The surface that this binder covers is helical, with leucine, alanine and aromatic side chains set among charged and polar ones. It belongs to a four helix bundle protein from Clostridia, and the binder is an 85-residue minibinder. All structures and effects on binding described here come from computation, not experiment.

Target sequence: MADSPLIIKSKEFALQIIKVCNYVKQTKKESVLTNQLIRSGTSVGANIREAFYGHGKADFIAKLQIALKECSESEYWIELLIESGYYKDKTLLNKSTEVKRILISSINTAKENK

Starting binder: MSAYERELERFREAVRRILKDAADKISTALDVLEALKESGKGTEEQFRRFASRTLKYIVEIIELAAFRIQVQVDIFIDRVRKLAQ

The two are predicted to dock like this:
């Protein structure tokens, strides 16, 4: 469980979000977008961990689907930060895409193992 | 309060929280869109893309809320069924 690629990559994503958001808050004094991004980005990892501690396959799949939608929300806030000029690097979008790919693969595998 | 009534109250509160969260996210997204327009930053094409993305995001908020409510419905049904056993 601790060695799952989902857990590892979602934690890396959350830590990078926190690092970027703290930088933007301190240097640009922006907190509305960054607070939303921290909430959604850390929720990805939280839902993934809850999926592994949940009861049964249906609960696991539901939690991962929620995490997938939180990745999409995170991408929205990241895109706003970039388009508003608060942040310019696409690294967070790339990390979100990586987590999304693993989530989709994990959901598909769980559905096939009925 | 019966076990059924406690489960109904849990379900009702869970749905209320989901809807409130969705409404707050929509309100925030619209506030950000209006602030960007008022700032005058960026081109008109950039604002159009941002507005379009914001509308798409609002649809995604609604879809997520509906999905979360469906999960709560499934939990409620399962728990009530087990109470009847």
């Amino acid at each position: 469980m601790a060695d799952s690629p989902l857990i590892i990559k979602s934690k890396e994503f959350a830590l990078q979000i926190i690092k970027v958001c703290n930088y933007v808050k301190q240097t640009k004094k922006e907190s509305v977008l960054t607070n939303q991004l921290i909430r959604s980005g850390t929720s990805v990892g939280a839902n993934i961990r809850e999926a592994f501690y949940g009861h049964g396959k249906a609960d696991f799949i539901a939690k991962l689907q929620i995490a997938l939608k939180e990745c999409s929300e995170s991408e929205y806030w990241i895109e706003l930060l970039i388009e508003s000029g608060y942040y310019k690097d696409k690294t967070l979008l790339n990390k979100s895409t990586e987590v999304k790919r693993i989530l989709i693969s994990s959901i598909n595998t769980a559905k096939e193992n009925k | 309060m019966s076990a059924y009534e406690r489960e109904l109250e849990r379900f009702r509160e869970a749905v209320r929280r989901i809807l409130k969260d969705a409404a707050d996210k929509i309100s925030t997204a619209l506030d950000v869109l209006e602030a960007l327009k008022e700032s005058g930053k960026g081109t008109e094409e950039q604002f159009r893309r941002f507005a379009s993305r914001t509308l798409k995001y609002i649809v995604e908020i609604i879809e997520l809320a509906a999905f979360r409510i469906q999960v709560q419905v499934d939990i409620f049904i399962d728990r009530v069924r087990k109470l009847a056993q």

Each variant is compared with its parent, the best design so far. Target residues are labelled as such, and all others are the binder's.

The first variant combines p.Tyr57Ala and p.Leu64Pro in helix 2. Tyr57 lies against target Glu73, Tyr76 and Trp77, hydrogen-bonding to the glutamate, while Leu64 meets target Lys69. The variant ranks lower and cannot be placed reliably. Losing the ring, disrupting the helix with proline, or both could be responsible.

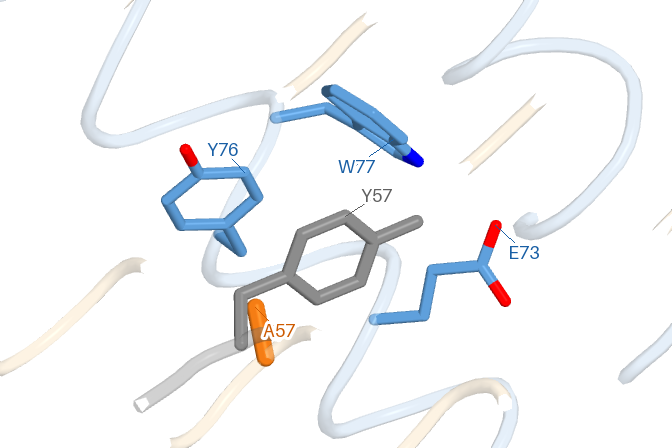
Substitution p.Tyr57Ala, with the old side chain gray, the new one orange, and target Glu73, Tyr76 and Trp77 blue. Here and below, any dashes link polar atoms that lie close in one sampled model; the description keeps to bonds found in a majority of the models.

Next, p.Tyr57Ala accompanies p.Val32Lys, which replaces a helix 1 valine touching target Leu33. A weaker binder is expected, and its position is uncertain. Charge beside a hydrophobic patch may compound the loss of the ring.

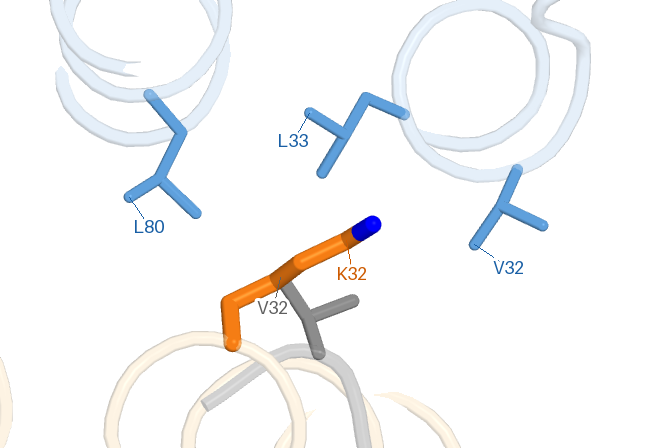
Substitution p.Val32Lys with target Val32, Leu33 and Leu80.

In helix 2, p.Thr54Tyr replaces a threonine hydrogen-bonded to target Tyr76. It is predicted to be deleterious. No dependable arrangement emerges, perhaps because the ring is too large for the site.

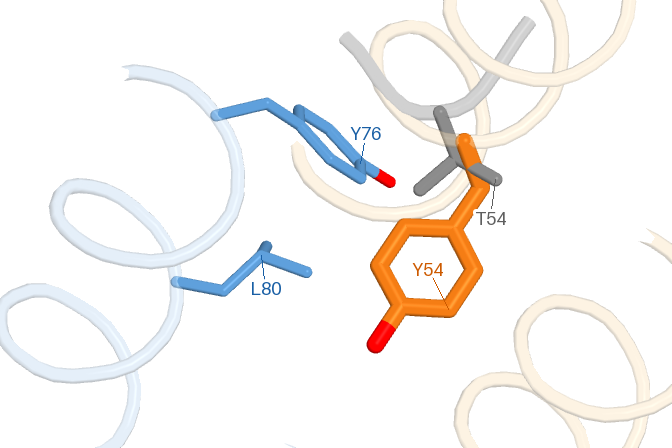
Substitution p.Thr54Tyr with target Tyr76 and Leu80.

The pair p.Phe50Asp and p.Tyr57Glu exchanges two helix 2 rings, one on target Leu80 and the other beside target Glu73, for acids. It scores below the parent, with no reliable binding mode. Carboxylates probably suit neither a hydrophobic nor an acidic neighbour.

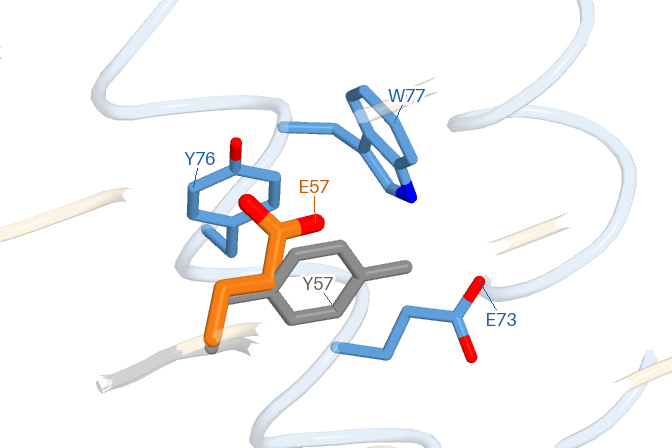
Substitution p.Tyr57Glu, laid onto the parent's pose, with target Glu73, Tyr76 and Trp77.

Substitutions p.Ala29Tyr and p.Thr54Ala alter two neighbours of target Tyr76, which Ala29 grazes from helix 1 and Thr54 hydrogen-bonds. Together they are predicted to be neutral. Tyr29 rests against target Glu73, Tyr76 and Trp77, possibly offsetting the lost hydrogen bond. Neither substitution is kept.

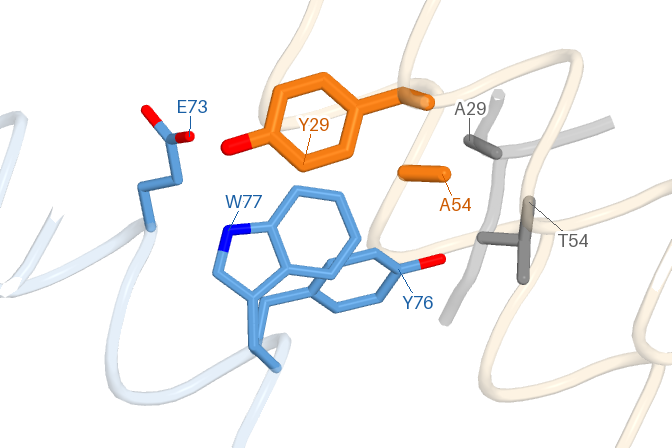
Substitutions p.Ala29Tyr and p.Thr54Ala with target Glu73, Tyr76 and Trp77.

With p.Tyr57Arg and p.Ala66Pro, the ring beside target Glu73 changes along with a helix 2 alanine that has no stable target contact. The variant ranks lower, and its placement is unresolved. Proline may distort the helix, so arginine cannot be judged separately.

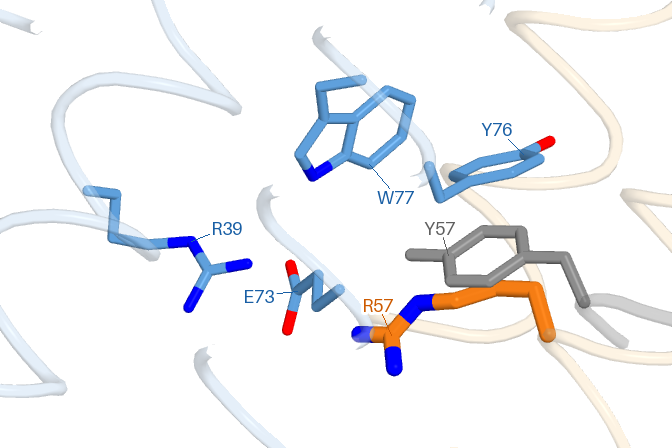
Substitution p.Tyr57Arg with target Arg39, Glu73, Tyr76 and Trp77.

Further along helix 2, p.Val71Thr replaces a valine resting on target Ala62. This variant is expected to be a far stronger binder and becomes the parent. Threonine, similar in shape, keeps that contact and adds a hydrogen bond to target Gln65, a likely source of the gain. Elsewhere, Asp21 gains a salt bridge to target Lys69, while Tyr57 loses its hydrogen bond.

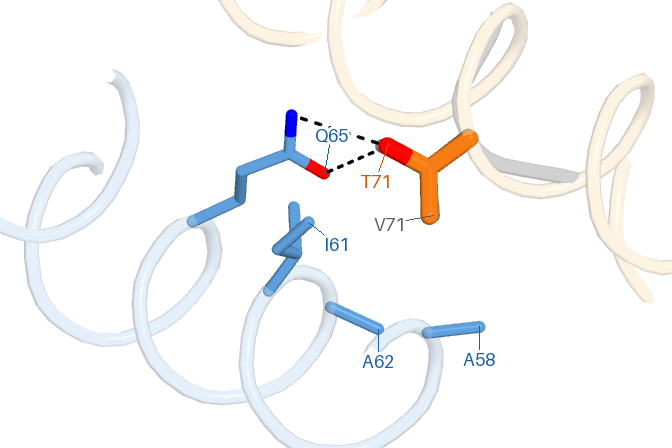
Substitution p.Val71Thr, with the old binder laid onto the new pose, beside target Ala62 and Gln65.

The substitutions p.Asp21Lys and p.Arg53His alter two salt bridges: Asp21 in helix 1 pairs with target Lys69, and Arg53 in helix 2 with target Glu79. The variant scores far below the parent. Both bridges disappear, and Lys21 makes no lasting contact, although His53 still lies against the target. Repulsion between Lys21 and target Lys69 may contribute.

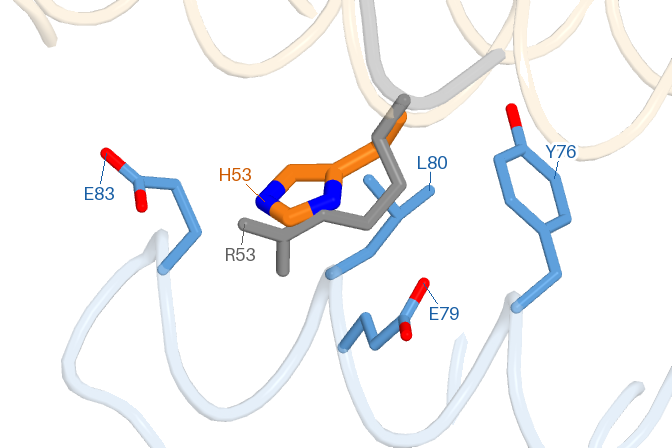
Substitution p.Arg53His with target Tyr76, Glu79, Leu80 and Glu83.

In p.Glu60Thr, a helix 2 glutamate hydrogen-bonded to target Ser72 is shortened. The change is predicted to weaken binding. Threonine only brushes the serine, apparently lacking the reach to keep the bond.

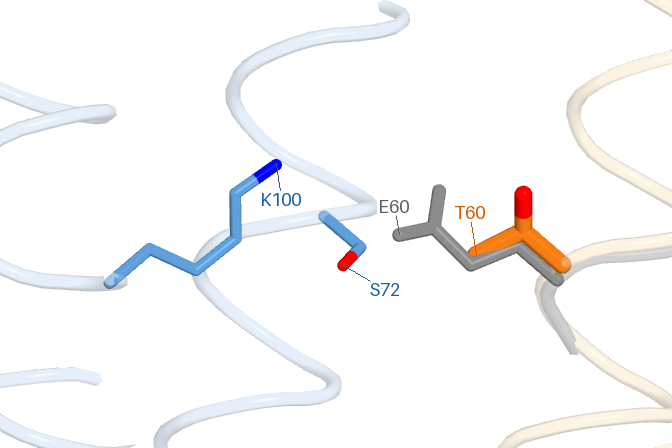
Substitution p.Glu60Thr with target Ser72 and Lys100.

On its own, p.Tyr57Lys replaces the ring that now lies on target Glu73 and Tyr76. It ranks far lower. Lysine touches the same residues, but the binder shifts and Asp21 loses its salt bridge, suggesting that the rigid ring helps seat the helices.

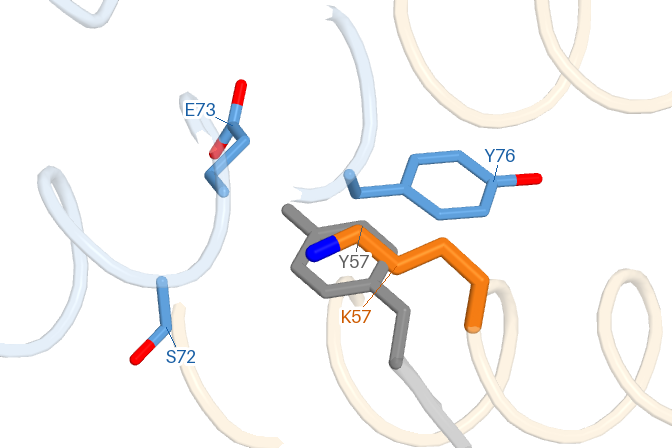
Substitution p.Tyr57Lys with target Ser72, Glu73 and Tyr76.

Late in helix 2, p.Ile75Phe enlarges a side chain touching target Ala58. A much weaker binder is expected. That contact persists, but more distant ones are lost, including the hydrogen bond from Glu60 to target Ser72. The bulky ring may lever the helix out of position.

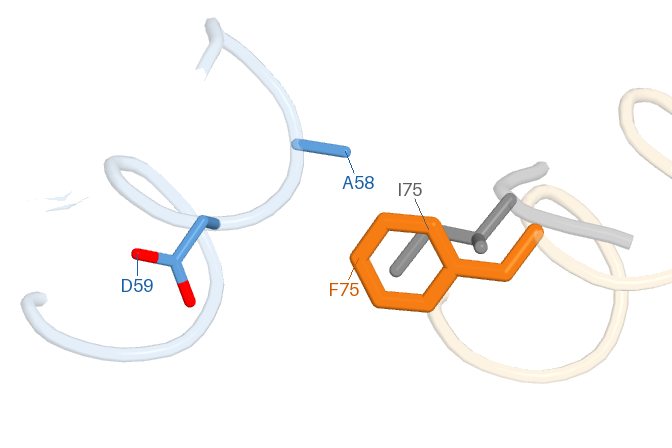
Substitution p.Ile75Phe with target Ala58 and Asp59.

In helix 1, p.Lys25His replaces a lysine that forms a salt bridge with target Glu73 near the positive target Arg39 and Lys69. The variant scores below the parent. Histidine touches target Lys69 and hydrogen-bonds to the glutamate, while the Asp21 salt bridge also goes. A hydrogen bond seems insufficient compensation for these ion pairs.

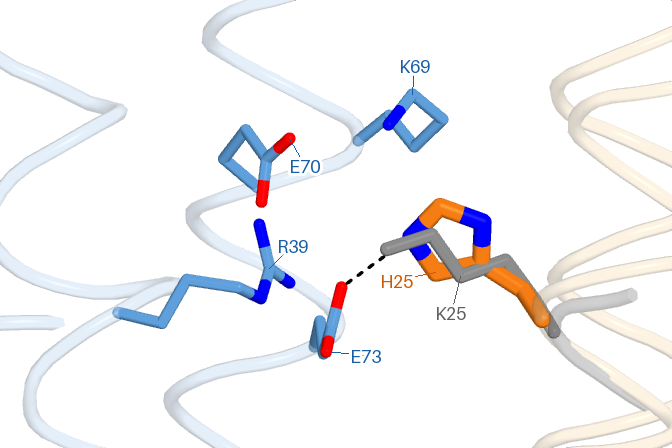
Substitution p.Lys25His with target Arg39, Lys69 and Glu73.

The pair p.Lys41Tyr and p.Phe50Tyr alters a loop lysine hydrogen-bonded to target Tyr86 and the ring on target Leu80, Glu83 and Ser84. It ranks about level with the parent and is not retained. Tyr41 hydrogen-bonds to target Glu30 instead, and Tyr50 keeps the ring's partners, so the old and new interactions may be comparable.

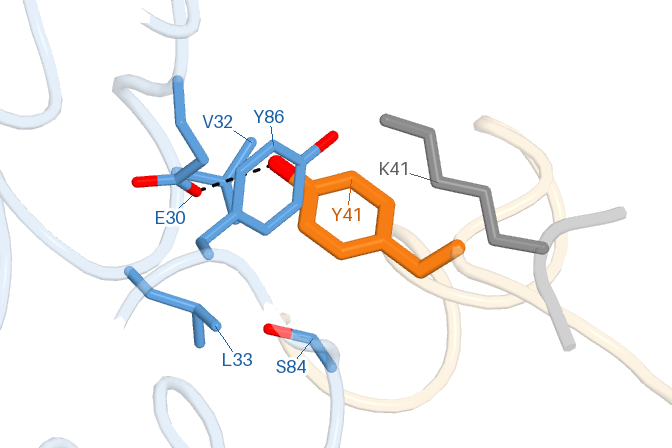
Substitution p.Lys41Tyr with target Glu30, Val32, Leu33 and Tyr86.

Together, p.Lys25Met and p.Arg68Ile remove two positive charges near target Lys69; Lys25 pairs with target Glu73, and Arg68 in helix 2 touches target Gln65. The combination is predicted to be deleterious. Met25 meets target Lys69 and Ile68 stays on the glutamine, so the lost salt bridge may outweigh any relief from repulsion.

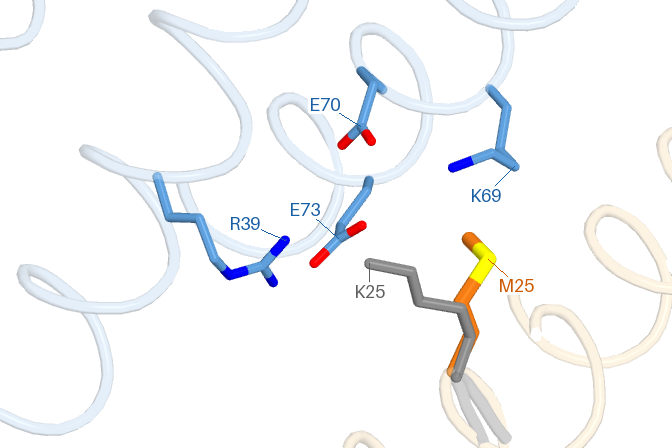
Substitution p.Lys25Met with target Arg39, Lys69 and Glu73.

The substitution p.Val32Gln changes a valine that now contacts target Val32 and Trp77. It ranks lower. Glutamine lies against target Leu33 and Trp77, where its polar amide is probably a poorer match.

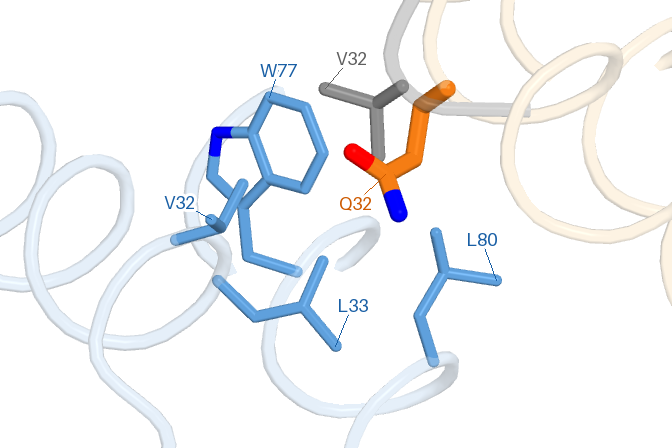
Substitution p.Val32Gln with target Val32, Leu33 and Trp77.

Early in helix 2, p.Gln46His and p.Phe50Asn replace a glutamine hydrogen-bonded to the backbone of target Glu83 and the ring covering target Leu80. They are predicted to weaken binding greatly, and no trustworthy complex results. Loss of the hydrogen bond, the aromatic packing or both may explain this.

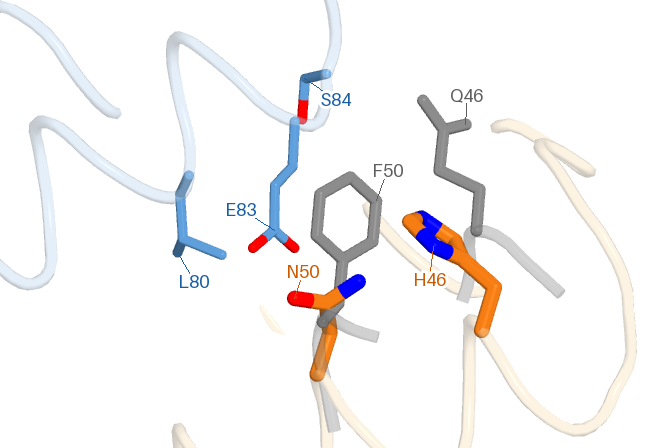
Substitutions p.Gln46His and p.Phe50Asn with target Leu80, Glu83 and Ser84.

In p.Glu60Gly with p.Leu64Arg, the partner of target Ser72 changes alongside a leucine on target Leu68 and Lys69. This variant scores far below the parent. Gly60 loses contact, although Arg64 keeps the leucine's neighbours and hydrogen-bonds to the serine. Glycine may loosen the helix, and arginine may be repelled by the target lysine.

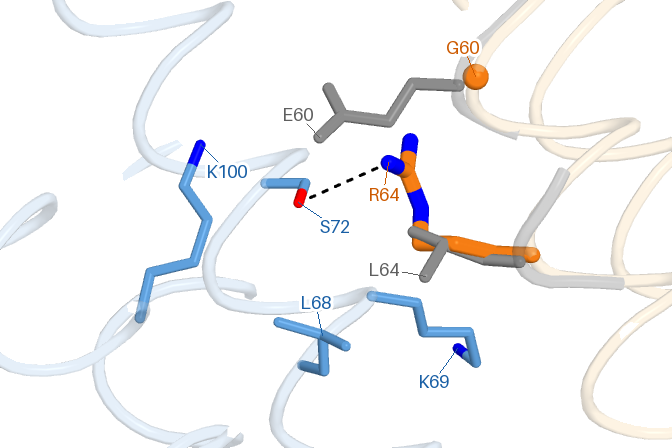
Substitutions p.Glu60Gly and p.Leu64Arg with target Leu68, Lys69, Ser72 and Lys100.

The pair p.Arg53Leu and p.Phe67Asp replaces the arginine bridged to target Glu79 and a helix 2 phenylalanine with a backbone hydrogen bond to target Gln65. It ranks higher, and both substitutions are kept. Leu53 lies against target Glu79, Leu80 and Glu83, Lys56 takes over the salt bridge, and Leu36 reaches target Leu80. Asp67 preserves the backbone bond. Better hydrophobic packing is plausible, but neither substitution can be credited alone.

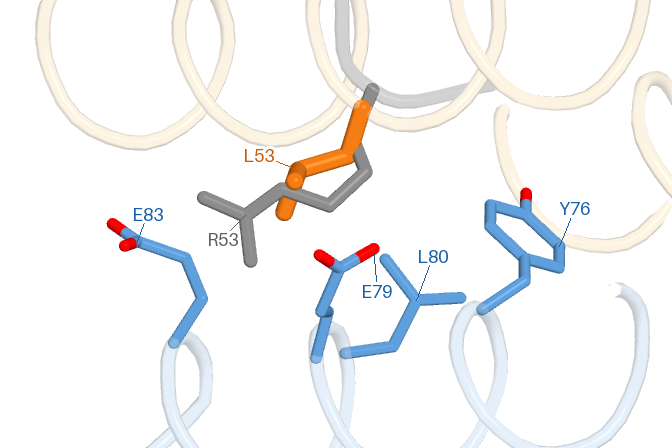
Substitution p.Arg53Leu with target Tyr76, Glu79, Leu80 and Glu83.

The best design overall carries p.Arg53Leu, p.Phe67Asp and p.Val71Thr, and is expected to be a far stronger binder than the starting design.

Final binder: MSAYERELERFREAVRRILKDAADKISTALDVLEALKESGKGTEEQFRRFASLTLKYIVEIIELAADRIQTQVDIFIDRVRKLAQ

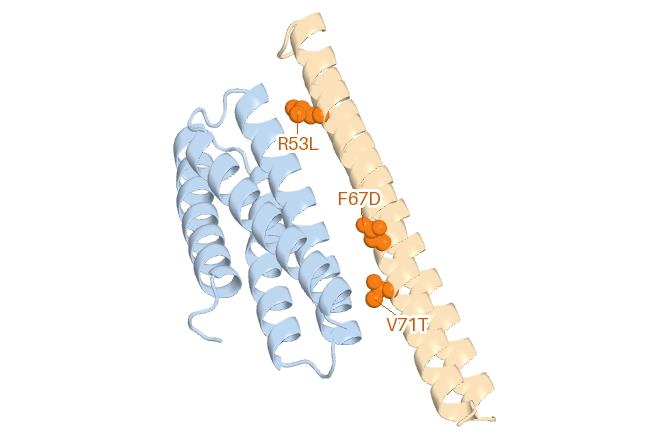
The final complex, with the target pale blue, the binder pale orange and side chains that differ from the start as orange spheres.

Against this target, the predictions favor an interface carried mainly by helix 2. They favor aromatic rings at binder position 57, against target Glu73 and Tyr76, and at position 50, over target Leu80, with aliphatic side chains at 32 and 75. Leucine also appears suitable at 53 and 64, although the evidence there, as at 50, comes from paired substitutions. The preferred polar contacts run from Thr71 to target Gln65, Glu60 to target Ser72, Lys25 to target Glu73 and probably Asp21 to target Lys69. The predictions argue against large rings at 54 and 75, polar side chains at 32 and lysine at 57, and, less directly, against proline or glycine within helix 2.